# Substitutions in a minibinder against 4a-hydroxytetrahydrobiopterin dehydratase

The target, a Planctomycetota 4a-hydroxytetrahydrobiopterin dehydratase: MTERKRCKPCEGGVPKLTPAEAVEQGKETPLWEIDDESLAITRTFKCNRFTDAVELINKIAEIAEDQGHHPDLHLTGYRNLKVLLTTHAISGLSENDFIVAGDIDRVCGS

The starting binder, 84 residues long: GGAEAFLAARKSDGPYYPLYPLLEEEDDPNVFYLYIYLQDKKTKKPPKKVLKVTITIDLNDPEIVKFFKEDAKEMFGFVPEKLQ

Here is the predicted structure of the unmutated complex.
Amino acid sequence: MTERKRCKPCEGGVPKLTPAEAVEQGKETPLWEIDDESLAITRTFKCNRFTDAVELINKIAEIAEDQGHHPDLHLTGYRNLKVLLTTHAISGLSENDFIVAGDIDRVCGS
Amino acid sequence: GGAEAFLAARKSDGPYYPLYPLLEEEDDPNVFYLYIYLQDKKTKKPPKKVLKVTITIDLNDPEIVKFFKEDAKEMFGFVPEKLQ
């Protein structure tokens, strides 16, 4: 099954994933950490240089625009990129967060 | 690397041109924002700001400051004022 999953609009009234549901979804994206409250997932990339981090950021931007679901990005130590996925409309995790995480992993060649 | 790798990425076969990112200095001396723009290759609509990246640099770490200044100059053509 290599078909790419598509993010769906997260409409009002949809409950966020429970911790157990987040763990189950996270089996497909094992490099991403689920936070203690199961409200966000993160992955940190240690790039070679700032310019390599920007190249990865551009790839993430293309994924986010194509899926209509955008991560929060933090760059520290000039080359350490932290990517945080959460669904702000529900203040927690949705399937979309794991879909985008998977797309990012595939661009990184894992 | 830096600018050459960025320019090579603009030749990507994907549906977008990634544009030159915009670096913004903030009141907090350790913080910059990087704005990422994409232009759709097919529609030729104006470029769209698609991501905002928070950059935190420890200005008290001279090695980090040195590397960031070098890469920023390569990518943007200037050294951010806060790092001079």

The target site combines a helical face from F50 to E65, a strand from L73 to T76, and loop residues including R49, H70 and Y78. The binder's fourth strand pairs with the target strand, its sheet lies against the helical face, and its helix covers the target's F50 and Y78.

Nothing here is measured: all structures and outcomes come from prediction. Each step alters the baseline, meaning the best design so far, and substitutions always refer to the binder.

## Step 1: F6V, L38Q and K52R

According to the prediction, F6V, L38Q and K52R make the binder worse at holding the target. In the third strand, L38 rests against the target's A61, E62 and E65, whereas the polar glutamine only grazes the helix. That loss is a plausible cause, since position 6 has no stable contact and position 52 only brushes the target's L73. The starting design remains the baseline.

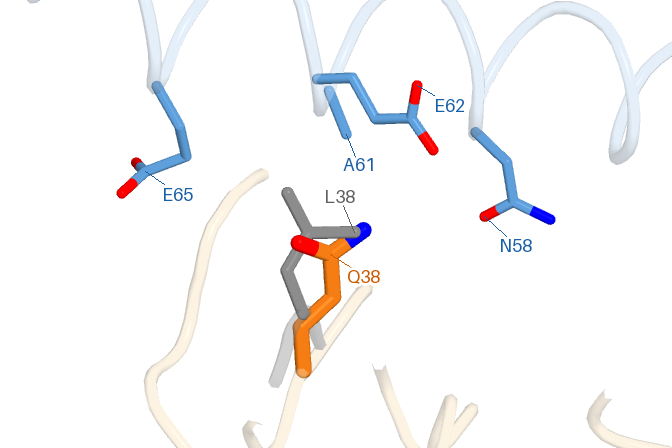
L38Q beside the target's N58, A61, E62 and E65, with the old side chain gray, the new one orange and target residues blue. Each close-up shows one of several predicted models, with close polar atoms joined by dashes; the description keeps to bonds found in a majority of the models.

## Step 2: V53I, T54V and D71N

The variant with V53I, T54V and D71N is expected to bind far less tightly than the baseline. In the fourth strand, I53 still meets the target's I57 and L73, and V54 keeps the backbone pairing while adding contact with the target's H74. In the binder's helix, neutral N71 loses aspartate's salt bridge to the target's R49 and hydrogen bond to the F50 backbone. The whole binder also shifts, so blame is hard to assign. All three are dropped.

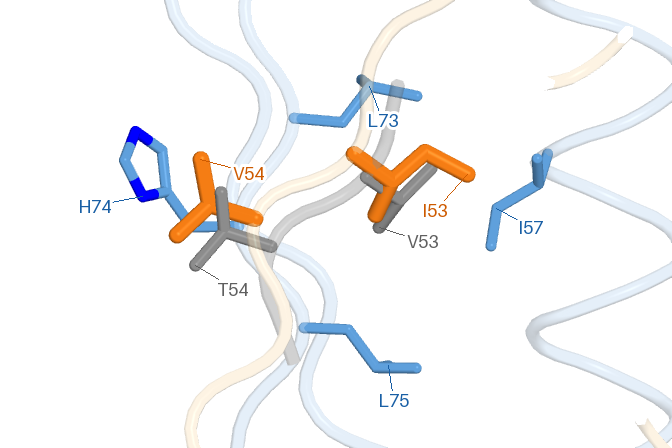
T54V and V53I with the target's I57, L73, H74 and L75.

## Step 3: L51V, F67W and M75W

Once L51V, F67W and M75W are introduced, the predicted interaction weakens. Shortening the fourth strand's L51 gives up the target's I60 and H70, leaving valine against A61 and L73. In the binder's helix, W67 keeps the contact with the target's Y78, but W75 misses F50, which the flexible methionine reaches. Either loss could matter, and the baseline stands.

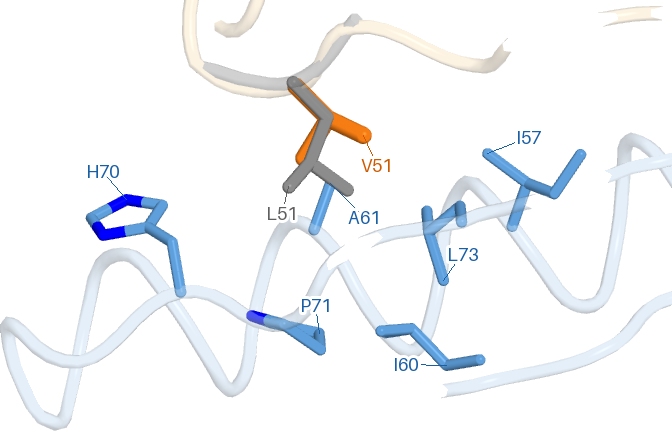
L51V with the target's I57, I60, A61, H70, P71 and L73.

## Step 4: F6I, V50A and E74M

F6I, V50A and E74M together loosen the predicted hold on the target. Position 6 again has no stable contact. Alanine appears too short to replace the fourth strand's V50 against the target's A61 and E65, and uncharged M74 cannot form glutamate's salt bridge to the target's R49. The binder's K48 also loses its salt bridge to E65. None is kept.

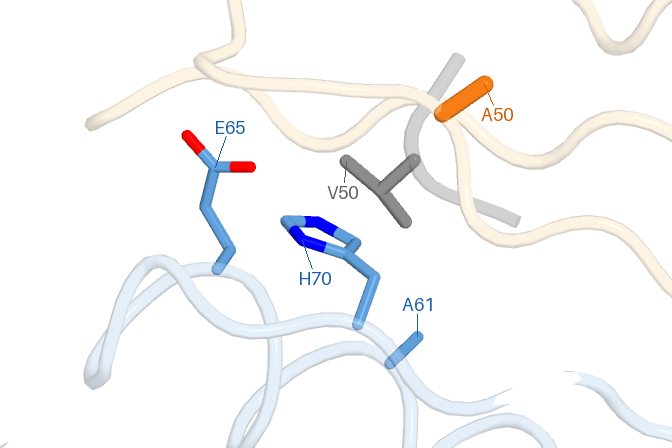
V50A with the target's A61, E65 and H70.

## Step 5: F76V

Taken alone, F76V is predicted to give much weaker binding than the baseline. Valine at this helix position still touches the target's F50, but the binder's I55, I57 and D71 lose their packing against the target's F50, Y78 and R49, respectively. The large ring may therefore support the surrounding interface. F76 stays.

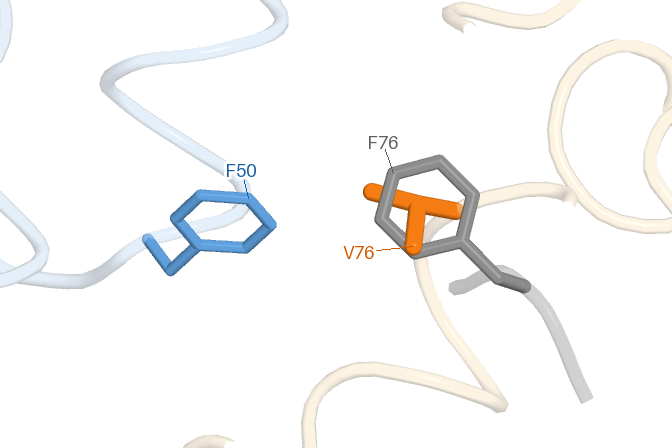
F76V with the target's F50.

## Step 6: A72L

Once A72L is introduced, the modelled interaction strengthens. Alanine at this helix position has no lasting contact, while leucine reaches the target's F50. Covering an aromatic ring with a larger nonpolar side chain likely explains the gain, even though the binder's F76 loses its own contact there. A72L enters the baseline.

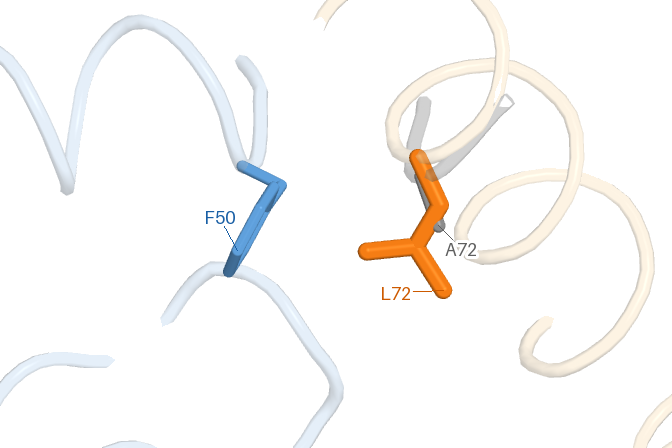
A72L with the target's F50.

## Step 7: P18Y, I64E and F67K

According to the prediction, P18Y, I64E and F67K improve the binder's hold. In the second strand, tyrosine keeps proline's contact with the target's N58 and extends to E62, forming a hydrogen bond. In the binder's helix, E64 still lies against the target's G77 and Y78, and K67 against Y78, so this edge accepts charged side chains. The individual contributions are unknown, and all three are carried forward.

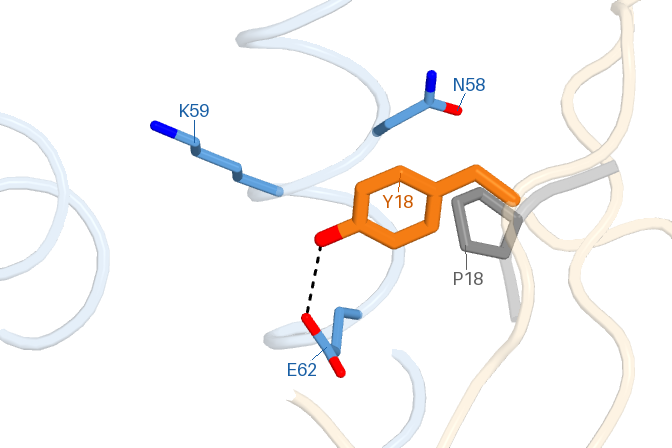
P18Y with the target's N58, K59 and E62.

## Step 8: R10E, Y35F and P46A

The variant with R10E, Y35F and P46A is expected to bind about as tightly as the baseline. These positions, in the first strand, third strand and a loop, have no stable target contact before or after. That probably explains why even a charge reversal passes unnoticed. The baseline is unchanged.

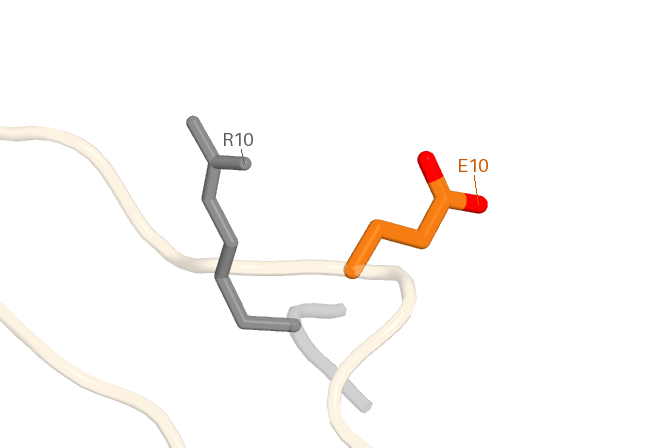
R10E, with no target residue near enough to draw.

## Step 9: D71Y

With D71Y in place, the predicted interaction weakens. Tyrosine lies against the target's R49, F50 and Y78, but gives up the salt bridge and the hydrogen bond to the F50 backbone. Farther away, the binder's Y16 and Y18 lose contacts with the target helix. The bulky ring may change how the binder sits, and it is not kept.

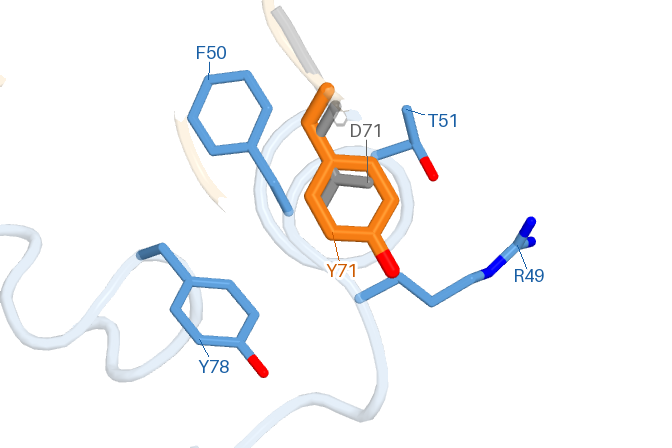
D71Y with the target's R49, F50, T51 and Y78.

## Step 10: L38A, I57V and K67Y

The prediction has L38A, I57V and K67Y making the binder worse at holding the target. A38 no longer reaches the target's A61, and the loop residue V57 falls short of the target's Y78, which Y67 touches as lysine does. As in step 1, losing L38 accompanies a setback, though other substitutions share the suspicion. The baseline stands.

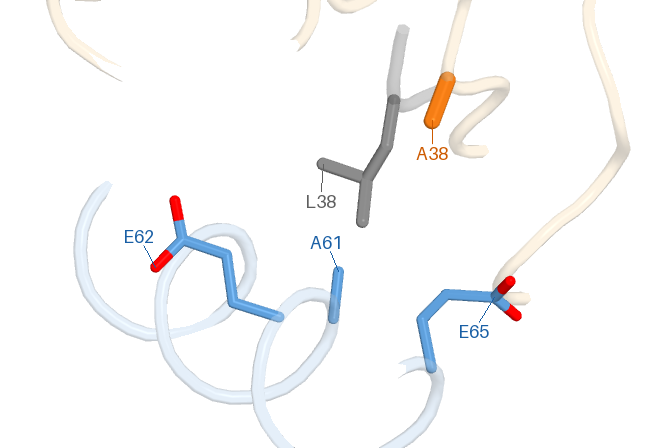
L38A with the target's A61, E62 and E65.

## Step 11: P46A

Taken alone, the P46A variant is predicted to match the baseline in binding. Neither residue at this loop position holds a target contact, in agreement with step 8. Elsewhere, the binder's Y20 gains the target's V54 and N58 while its Y16 loses E65, with no net effect. P46 stays.

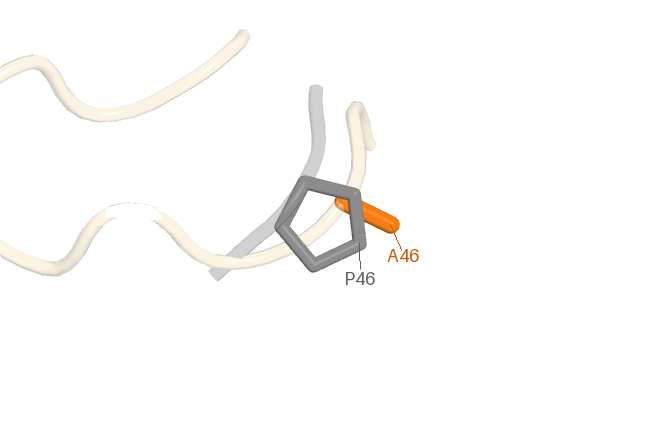
P46A, with no target residue near enough to draw.

## Step 12: Y18L, P21I and K52R

Once Y18L, P21I and K52R are introduced, the modelled interaction persists about as before. Leucine keeps the target's N58 but loses E62, suggesting that tyrosine's hydrogen bond is dispensable, although the binder's Y20 may compensate by bonding to N58. Position 21, in the second strand, loses a faint contact with the target's V54, and position 52 still only brushes L73. None is adopted.

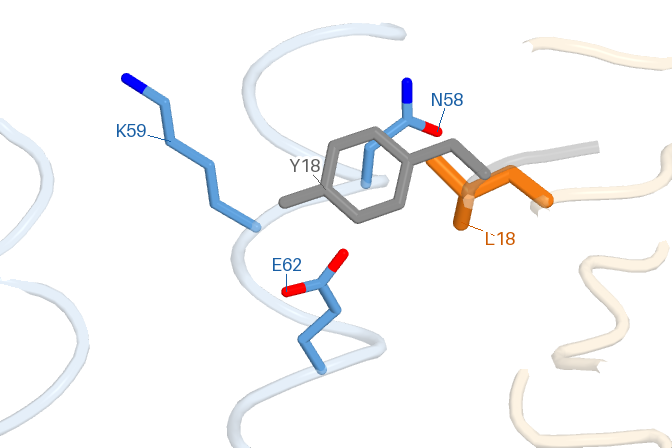
Y18L with the target's N58, K59 and E62.

## Step 13: Y37F

According to the prediction, Y37F leaves the binder no better or worse at holding the target. Neither ring at this third-strand position engages the target, so the hydroxyl seems to add nothing to the interface. The baseline keeps Y37.

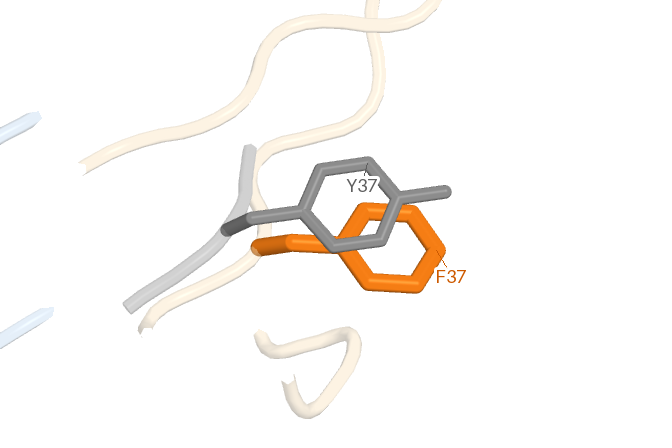
Y37F, with no target residue near enough to draw.

## Step 14: P15R, L51Y and I55V

The variant with P15R, L51Y and I55V is expected to bind less tightly than the baseline. Y51 gains a hydrogen bond to the target's P71 backbone but loses I60, as valine does in step 3. V55 keeps the target's L75 but misses F50, and R15, in a loop, loses a faint contact with E62. Poorer nonpolar packing may outweigh the added hydrogen bonding. All three are dropped.

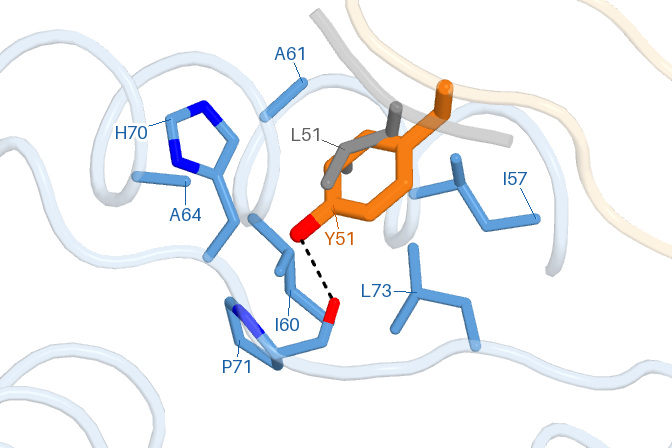
L51Y with the target's I57, I60, A61, A64, H70, P71 and L73.

## Step 15: P21M, D71G and E74K

Once P21M, D71G and E74K are introduced, the predicted interaction strengthens. M21 has no stable contact, and G71 only grazes the target's F50 and T51. K74 packs against T51 but puts a positive charge near the target's R49, and the salt bridges to R49 vanish. Elsewhere, the binder's L38 regains the target's E62 and its Y20 engages V54 and N58, though that Y20 contact also appears in unimproved variants.

The contacts do not readily explain the gain. Glycine may allow a closer fit than the larger residues tried at 71, but it is not tested alone. All three join the baseline.

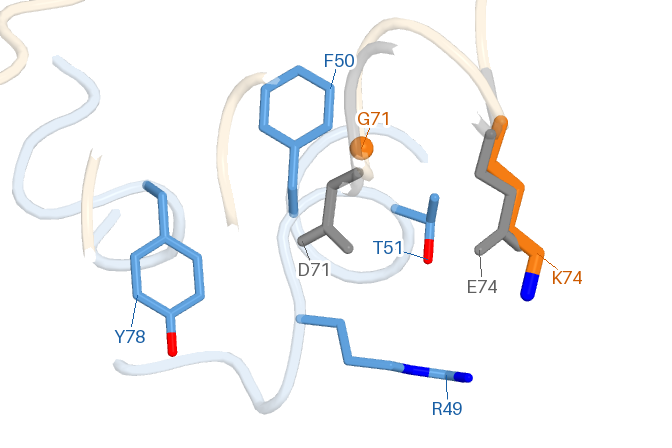
D71G and E74K with the target's R49, F50, T51 and Y78.

## Step 16: R10E

By prediction, R10E leaves the hold on the target about the same. Arginine has no stable contact, and glutamate only skims the target's N58. As in step 8, charge here seems unimportant, and R10 stays.

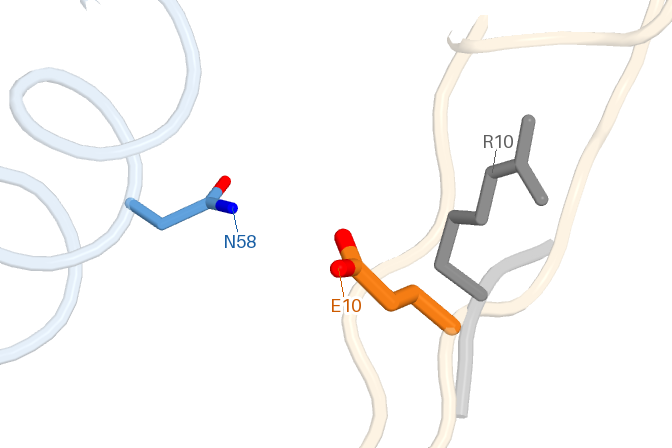
R10E with the target's N58.

## Step 17: V53K

Taken alone, the V53K variant is predicted to bind far less tightly than the baseline. Valine sits against the target's nonpolar I57 and L73, whereas with lysine the binder cannot be placed reliably. Burying a charge in this hydrophobic patch is the likely problem. V53 stays.

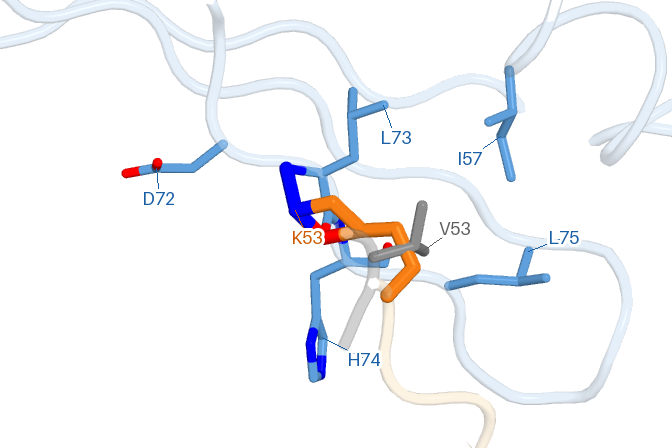
V53K with the target's I57, D72, L73, H74 and L75.

## The resulting design

The best design is that of step 15, carrying P18Y, P21M, I64E, F67K, D71G, A72L and E74K. It is predicted to bind far better than the start, with a confidently modelled interface.

Its sequence: GGAEAFLAARKSDGPYYYLYMLLEEEDDPNVFYLYIYLQDKKTKKPPKKVLKVTITIDLNDPEEVKKFKEGLKKMFGFVPEKLQ

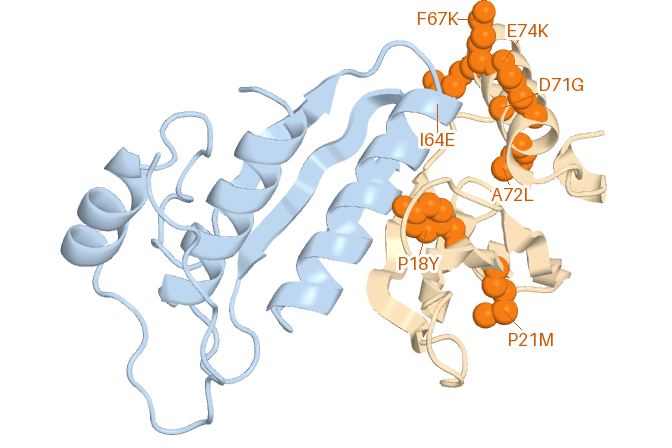
The final complex, with the target pale blue, the binder pale orange and side chains that differ from the start as orange spheres.

## What this target wants from a binder

The predictions favor a strand whose backbone, at binder positions 54 and 56, pairs with the target's L73 and L75, flanked by nonpolar side chains. Binder position 53 should stay uncharged against the target's I57 and L73. The binder's L38, V50 and L51 cover the region around the target's A61, and its I55 and I57 meet L75 and Y78. Variants that shorten these fare worse, though always alongside other substitutions.

Around the target's F50, the predictions favor large hydrophobic residues, with the clearest evidence for the binder's L72 and F76. The margins are more permissive: binder tyrosines suit the target's polar N58 and E62, K48 pairs with the target's E65, and positions 64 and 67 accept charges. Salt bridges to the target's R49 appear optional. The clearest things to avoid are lysine at binder position 53, a small residue such as valine at 76, and a bulky ring such as tyrosine at 71.